# Reshaping a minibinder against the bacterial ribonuclease P protein

The target sequence: MRGAFSFPRGERLLRRTEFVNVNRSGKHRHMRHFIAVSGKNELGITRLGVTASRKVGNAVRRNRAKRLIREFYRLHKACFPKGVDIVVIAKKGAGYLNYHEAEKELEKIVA

The starting binder, 67 residues long: DERRRQSLIETIYDIASEIVEAGMDFDRFHAEVMGGEPFNAIYDMSPAELEEVIRRYRRELRRRLAA

Computed backbone of the complex, before any changes:
Amino acid sequence: MRGAFSFPRGERLLRRTEFVNVNRSGKHRHMRHFIAVSGKNELGITRLGVTASRKVGNAVRRNRAKRLIREFYRLHKACFPKGVDIVVIAKKGAGYLNYHEAEKELEKIVA
Amino acid sequence: DERRRQSLIETIYDIASEIVEAGMDFDRFHAEVMGGEPFNAIYDMSPAELEEVIRRYRRELRRRLAA
Repeated sequence: MRGAFSFPRGERLLRRTEFVNVNRSGKHRHMRHFIAVSGKNELGITRLGVTASRKVGNAVRRNRAKRLIREFYRLHKACFPKGVDIVVIAKKGAGYLNYHEAEKELEKIVA
Repeated sequence: DERRRQSLIETIYDIASEIVEAGMDFDRFHAEVMGGEPFNAIYDMSPAELEEVIRRYRRELRRRLAA
């Protein structure tokens, strides 16, 4: 299924205000290299926002950390809770993980 | 200002990583240090308040690692 492994615009949190709202009201789950914050929405679908702390490193490292999160989302989308906005924040060290290492941490989001 | 607040919030995130790396439950750590104040409250704190959170976290983390 093409849509089962994609990350279309309608599933994205793109605005700073959306990130802020989720952070202020959502439940935080702290992992070694990531934070997942989840809050209910009224849309019936999952939306994902991806950001990286400045302490992840330069643009290359920050973009890699974001790609790891997006890849995890695409591969596990069916397991994500519905009707929830999720912000995943990459922290220091995340840009040096391989996918398997990132997946082991991020599995907590869908457990 | 807003830039300073964001930098302090990111410092709190880094300390939370240190706590998790040390094998501790961050939610429990935060509750014990901040007297039940929800973690989300940091997003409404002033820079001075955020600095106090950081000081409390670092003091308690140091205490637990020394024990």

Our target was the protein component of bacterial ribonuclease P. Its site included the strand residues His28, His30, Ile35 and Ile89, along with plenty of positive charge from Arg24, Arg32, Arg54, Lys55, Lys91 and Lys92. The binder met this surface mainly through its first and third helices.

Nobody measured binding here; every structure and outcome came from a predictive model. Each variant was built on the best design up to that point, which I'll call the current lead.

## 1. E10R

Let's begin in the binder's first helix, where Glu10 lay against the target's Ser53 and formed a salt bridge with its Arg54. Following E10R, the target was predicted to be bound less well than by the starting design, which stayed the lead. The variant could not be placed reliably, but a positive charge facing Arg54 plausibly turned attraction into repulsion.

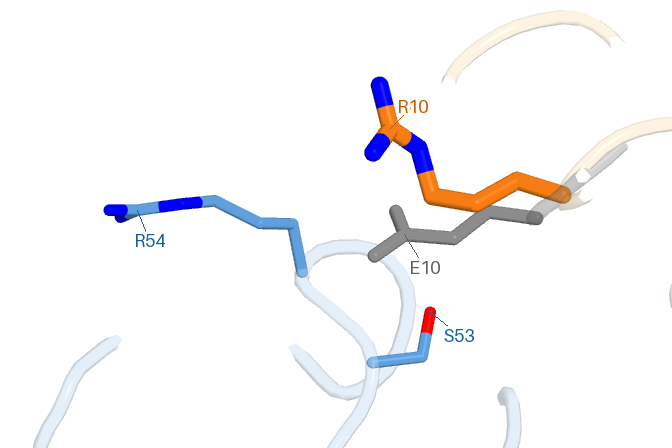
E10R beside the target's Ser53 and Arg54, with the old side chain in gray, the new one in orange and target residues in blue. The close-ups each come from a single predicted structure, whose polar contacts are dashed; only those that persist from model to model count as bonds in the text.

## 2. A16Q, V20G and F39R

All three binder residues met the target's His30: Ala16 grazed it and Lys91, Val20 rested on it and Met31, and Phe39 covered it and His28. Versus the current lead, the triple variant bound worse in the model and was dropped. No dependable arrangement emerged. Lost packing around His30 may have been responsible, though we can't blame any single change.

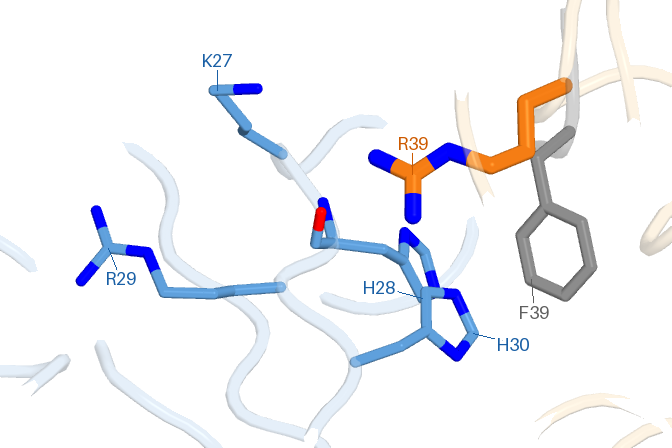
F39R, laid onto the earlier design's pose, near the target's Lys27, His28, Arg29 and His30.

## 3. V20F

Here the binder's Val20, against the target's His30 and Met31, gave way to a larger, aromatic side chain. The V20F variant probably bound about equally well, going by the prediction, and was not kept. Its placement was uncertain, so I can't tell you how the ring was accommodated.

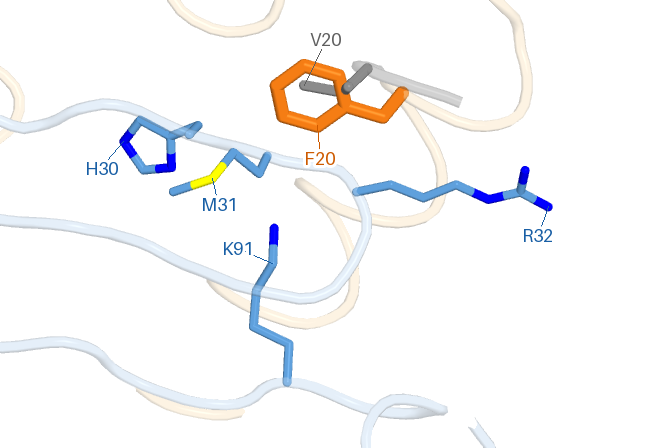
V20F with the target's His30, Met31, Arg32 and Lys91.

## 4. F39Y

Over in the third helix, F39Y added a hydroxyl to the ring lying against the target's His28 and His30. Applied to the current lead, it strongly favored predicted binding, and this variant took over. Tyr39 touched the same histidines, so the contacts don't explain the gain. Perhaps a ring with a polar tip better suited these polar neighbors.

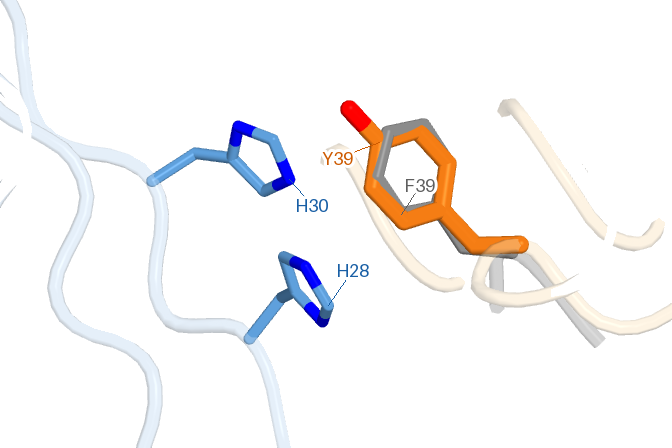
F39Y beside the target's His28 and His30.

## 5. A16G

With Tyr39 in place, the binder's Ala16 rested against the target's His30. Following A16G, the target was expected to be bound better, and glycine was carried forward too. Gly16 only brushed the target's Lys91, and the binder's Tyr43 lost its packing against the target's His28. Lost contact is no obvious explanation for a gain, although removing the methyl may have let the helix settle more comfortably.

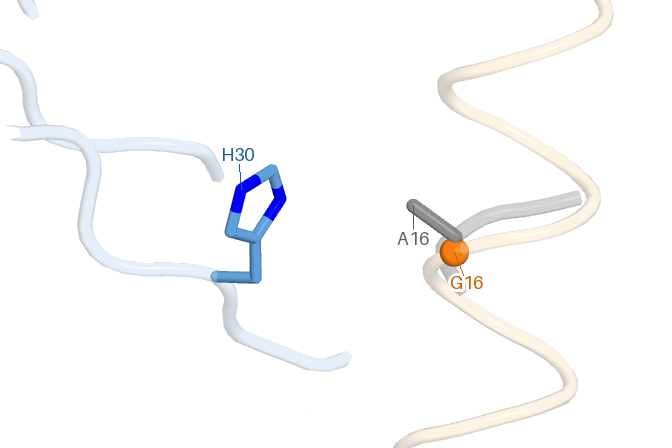
A16G next to the target's His30.

## 6. S17P, V20A and Y39R

The binder's Ser17 hydrogen-bonded to the target's Lys91 and Arg32 backbone. Its Val20 touched the target's His30 and Met31, and its Tyr39 the histidine pair. Versus the current lead, the variant replacing all three bound far worse in the calculation and was discarded. It had no trustworthy pose. Proline could have distorted the helix while the other changes gave up packing, but their effects can't be separated.

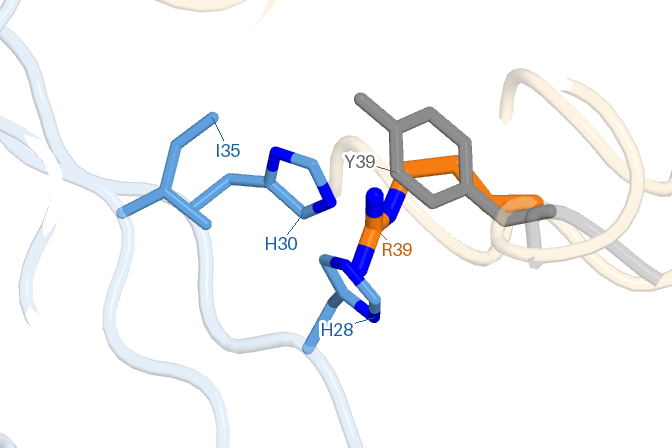
Y39R, superimposed on the earlier design's pose, with the target's His28, His30 and Ile35.

## 7. D44N

The binder's Asp44, in the third helix, leaned on the target's Arg24 and made a salt bridge to it. The D44N variant probably bound worse, according to the model, so aspartate stayed. Asn44 scarcely reached the arginine. Because these side chains are so alike in size, the missing negative charge was the likely cause.

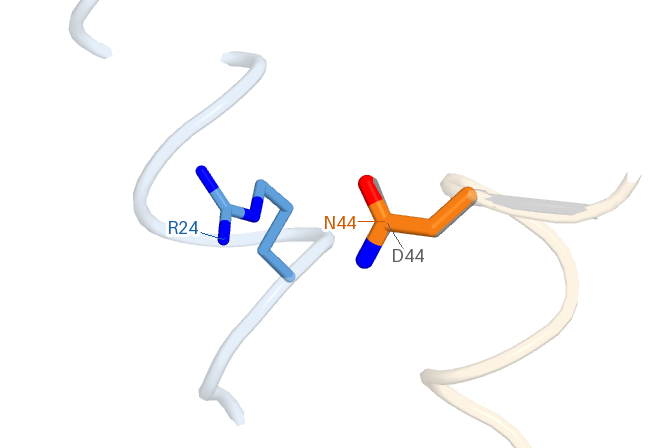
D44N facing the target's Arg24.

## 8. Y13Q

Back in the first helix, Tyr13 lay across the target's strand residues Ile35, Ile89 and Lys91. Applied to the current lead, Y13Q strongly disfavored computed binding and was rejected.

Gln13 still met Ile35, and its backbone hydrogen-bonded to Lys91, but it no longer covered Ile89. The binder's Glu10 also lost contacts along the target's Ser53 to Lys55, while its Tyr43 regained packing with the target's His28. I'd infer that the broad ring both buried the isoleucines and helped position the helix.

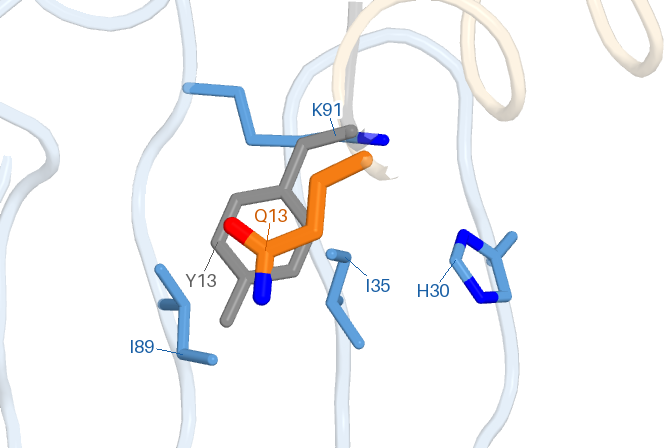
Y13Q among the target's His30, Ile35, Ile89 and Lys91.

## 9. S7D, Y13W and M24I

The binder's Ser7 skimmed the target's Lys55, its Tyr13 covered the strand patch, and its Met24, in a loop, made no lasting contact. Following these three changes, the target was predicted to be bound far worse, and none was retained.

Asp7 formed a salt bridge with the target's Arg54, and Trp13 met both isoleucines, its backbone bonding to the target's Lys91. However, binder residues Glu10 and Val20 lost their packing with target residues Lys55 and Met31, respectively. The bigger ring may have shifted the helix, though it wasn't tested alone.

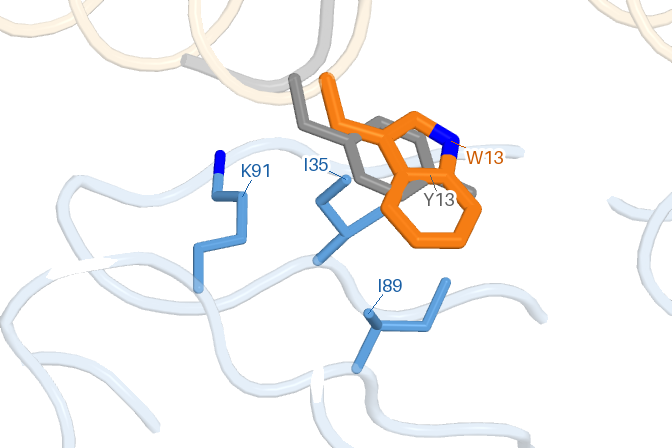
Y13W against the target's Ile35, Ile89 and Lys91.

## 10. Y39F

This change removed the hydroxyl from the binder's Tyr39, which lay on the target's His28 and His30, now with Gly16 present. Versus the current lead, Y39F bound worse in the model, so tyrosine remained. Phe39 had the same partners, leaving the mechanism open. Notice, though, that the hydroxyl had now been preferred in two backgrounds.

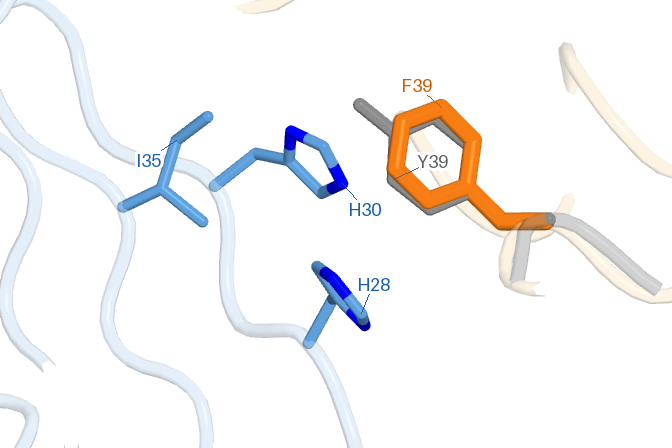
Y39F with the target's His28, His30 and Ile35.

## 11. R3Q

Near the start of the first helix, the binder's Arg3 made only glancing contact with the target's Arg54. The R3Q variant probably bound about equally well, by the prediction, and the lead was unchanged. Gln3 was just as peripheral, suggesting that this position contributed little.

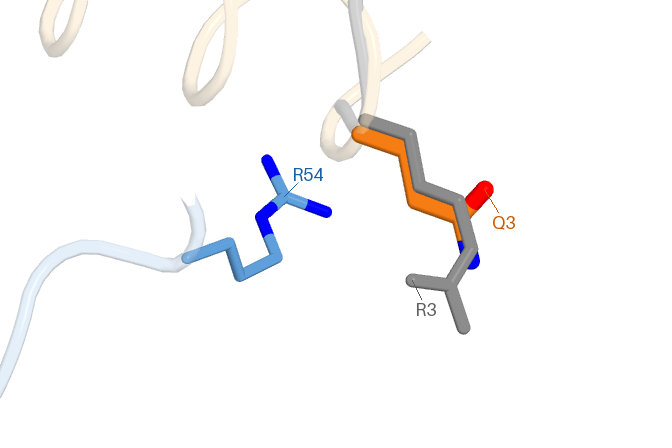
R3Q near the target's Arg54.

## 12. Q6M, T11S and Y13K

Along the same helix, Gln6 grazed the target's Arg54, Thr11 hydrogen-bonded to its Lys55, and Tyr13 occupied its strand patch. Applied to the current lead, the three changes heavily disfavored modelled binding and were set aside.

Neither Met6 nor Ser11 kept a stable contact. Lys13 touched the target's Ile35 and hydrogen-bonded to its Asn23, but left Ile89. The binder's Glu10 lost contacts along the target's Ser53 to Lys55 and, together with the binder's Asp14, paired with the target's Lys91. Those new salt bridges apparently couldn't offset the combined losses.

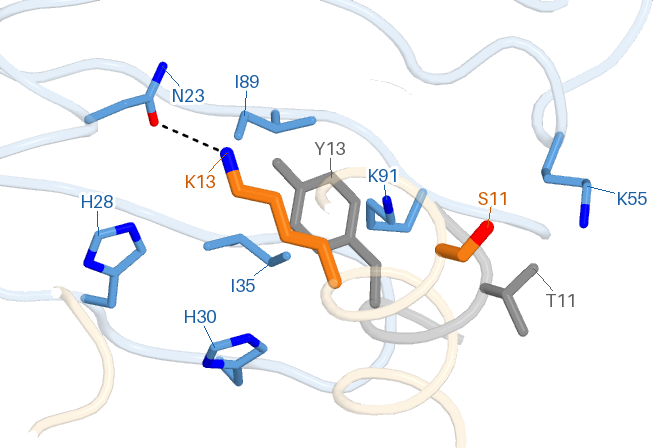
Y13K and T11S with target residues including Asn23, Ile35, Lys55, Ile89 and Lys91.

## 13. E49Q

Glu49, in the binder's fourth helix, had no persistent partner on the target. Following E49Q, the target was expected to be bound about as well as by the current lead, which kept its place. Gln49 likewise stayed off the interface, presumably why its charge mattered little, although the binder's Asp14 picked up contact with the target's Lys92.

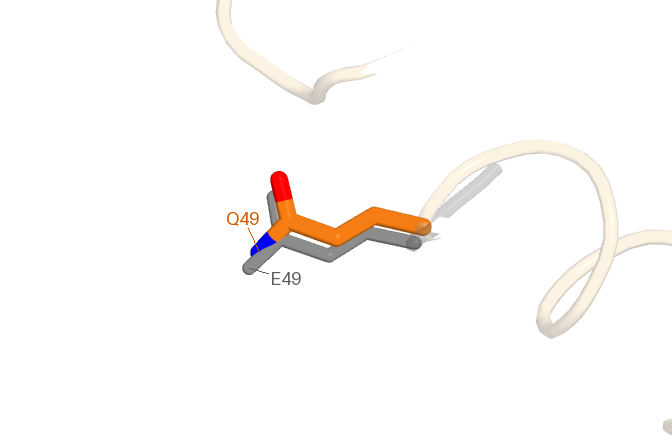
E49Q, with no target residue close enough to be drawn.

## 14. S7W, E10T and Y13M

In the current lead, Glu10 lay against the target's Ser53 and Lys55 and hydrogen-bonded to its Arg54 backbone. The binder's Ser7 brushed that same lysine, and its Tyr13 covered the strand patch. Versus this lead, the triple variant was computed to bind far worse and went no further.

Trp7 and Thr10 both touched the target's Lys55, but the backbone bond was gone, and Met13 reached the isoleucines without Lys91. Either loss could have mattered; greasy contact alone seemed insufficient.

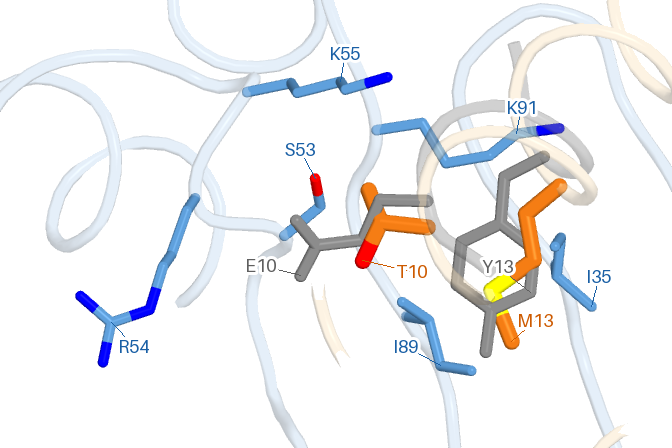
Y13M and E10T with the target's Ile35, Ser53, Arg54, Lys55, Ile89 and Lys91.

## 15. T11D, V20I and M24I

The binder's Thr11 hydrogen-bonded to the target's Lys55, its Val20 sat against the target's His30 and Met31, and its Met24 had no regular partner. The variant changing all three probably bound better, according to the model, and became the current lead.

Asp11 made a salt bridge with Lys55, and Ile20 extended its packing to the target's Arg32, while Ile24 stayed out of steady contact. The binder's Asp14 gained contact with the target's Lys92, and its Asp27 lost a salt bridge to the target's Lys27. Charge pairing and fuller packing were both plausible contributors, but neither was isolated.

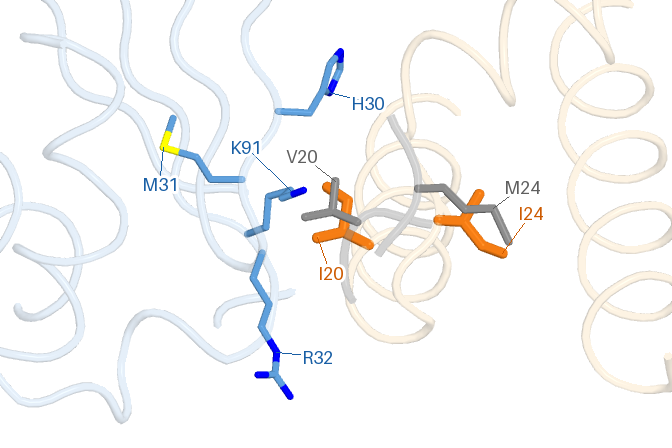
V20I and M24I with the target's His30, Met31, Arg32 and Lys91.

## 16. S17W

The binder's Ser17 still hydrogen-bonded to the target's Lys91 and Arg32 backbone. Applied to the current lead, S17W sharply disfavored predicted binding, so serine stayed. The model found no convincing placement. Tryptophan likely sacrificed those bonds and crowded a spot where the helix ran close to the target.

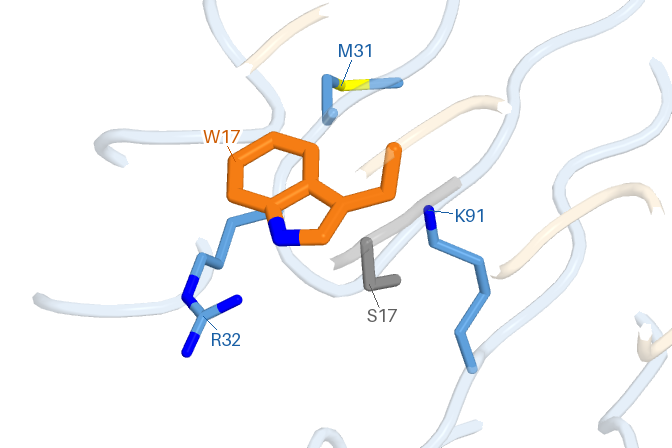
S17W beside the target's Met31, Arg32 and Lys91.

## The resulting design and its lessons

The best design overall was variant 15, carrying T11D, A16G, V20I, M24I and F39Y. It was predicted to bind far better than the start, with a confidently modelled interface.

Its sequence: DERRRQSLIEDIYDIGSEIIEAGIDFDRFHAEVMGGEPYNAIYDMSPAELEEVIRRYRRELRRRLAA

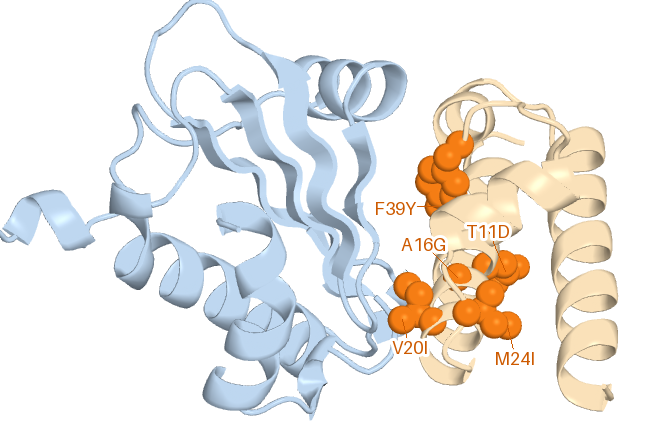
The whole final complex, with the target in pale blue, the binder in pale orange and side chains that differ from the start as orange spheres.

So what did this target want? In the binder's first helix, the predictions favored Tyr13 across the target's Ile35, Ile89 and Lys91, and acidic residues at 10, 11 and 14 around its Lys55. They favored glycine at 16 and a small, hydrogen-bonding serine at 17. The best design also had a branched hydrophobe at 20, and Glu21 paired with the target's Arg32.

In the third helix, they favored tyrosine over phenylalanine at 39, against the target's histidines, and a negative charge at 44 for its Arg24. The binder's Phe26, Asn40 and Tyr43 also supported the interface but, like Glu21, were never varied.

The predictions argued against a positive charge at binder position 10, a bulky residue at 17 and neutralizing Asp44. Arginine at 39 appeared only in poorer variants, though always alongside other changes. And every variant that replaced Tyr13, alone or in company, was predicted to bind far worse.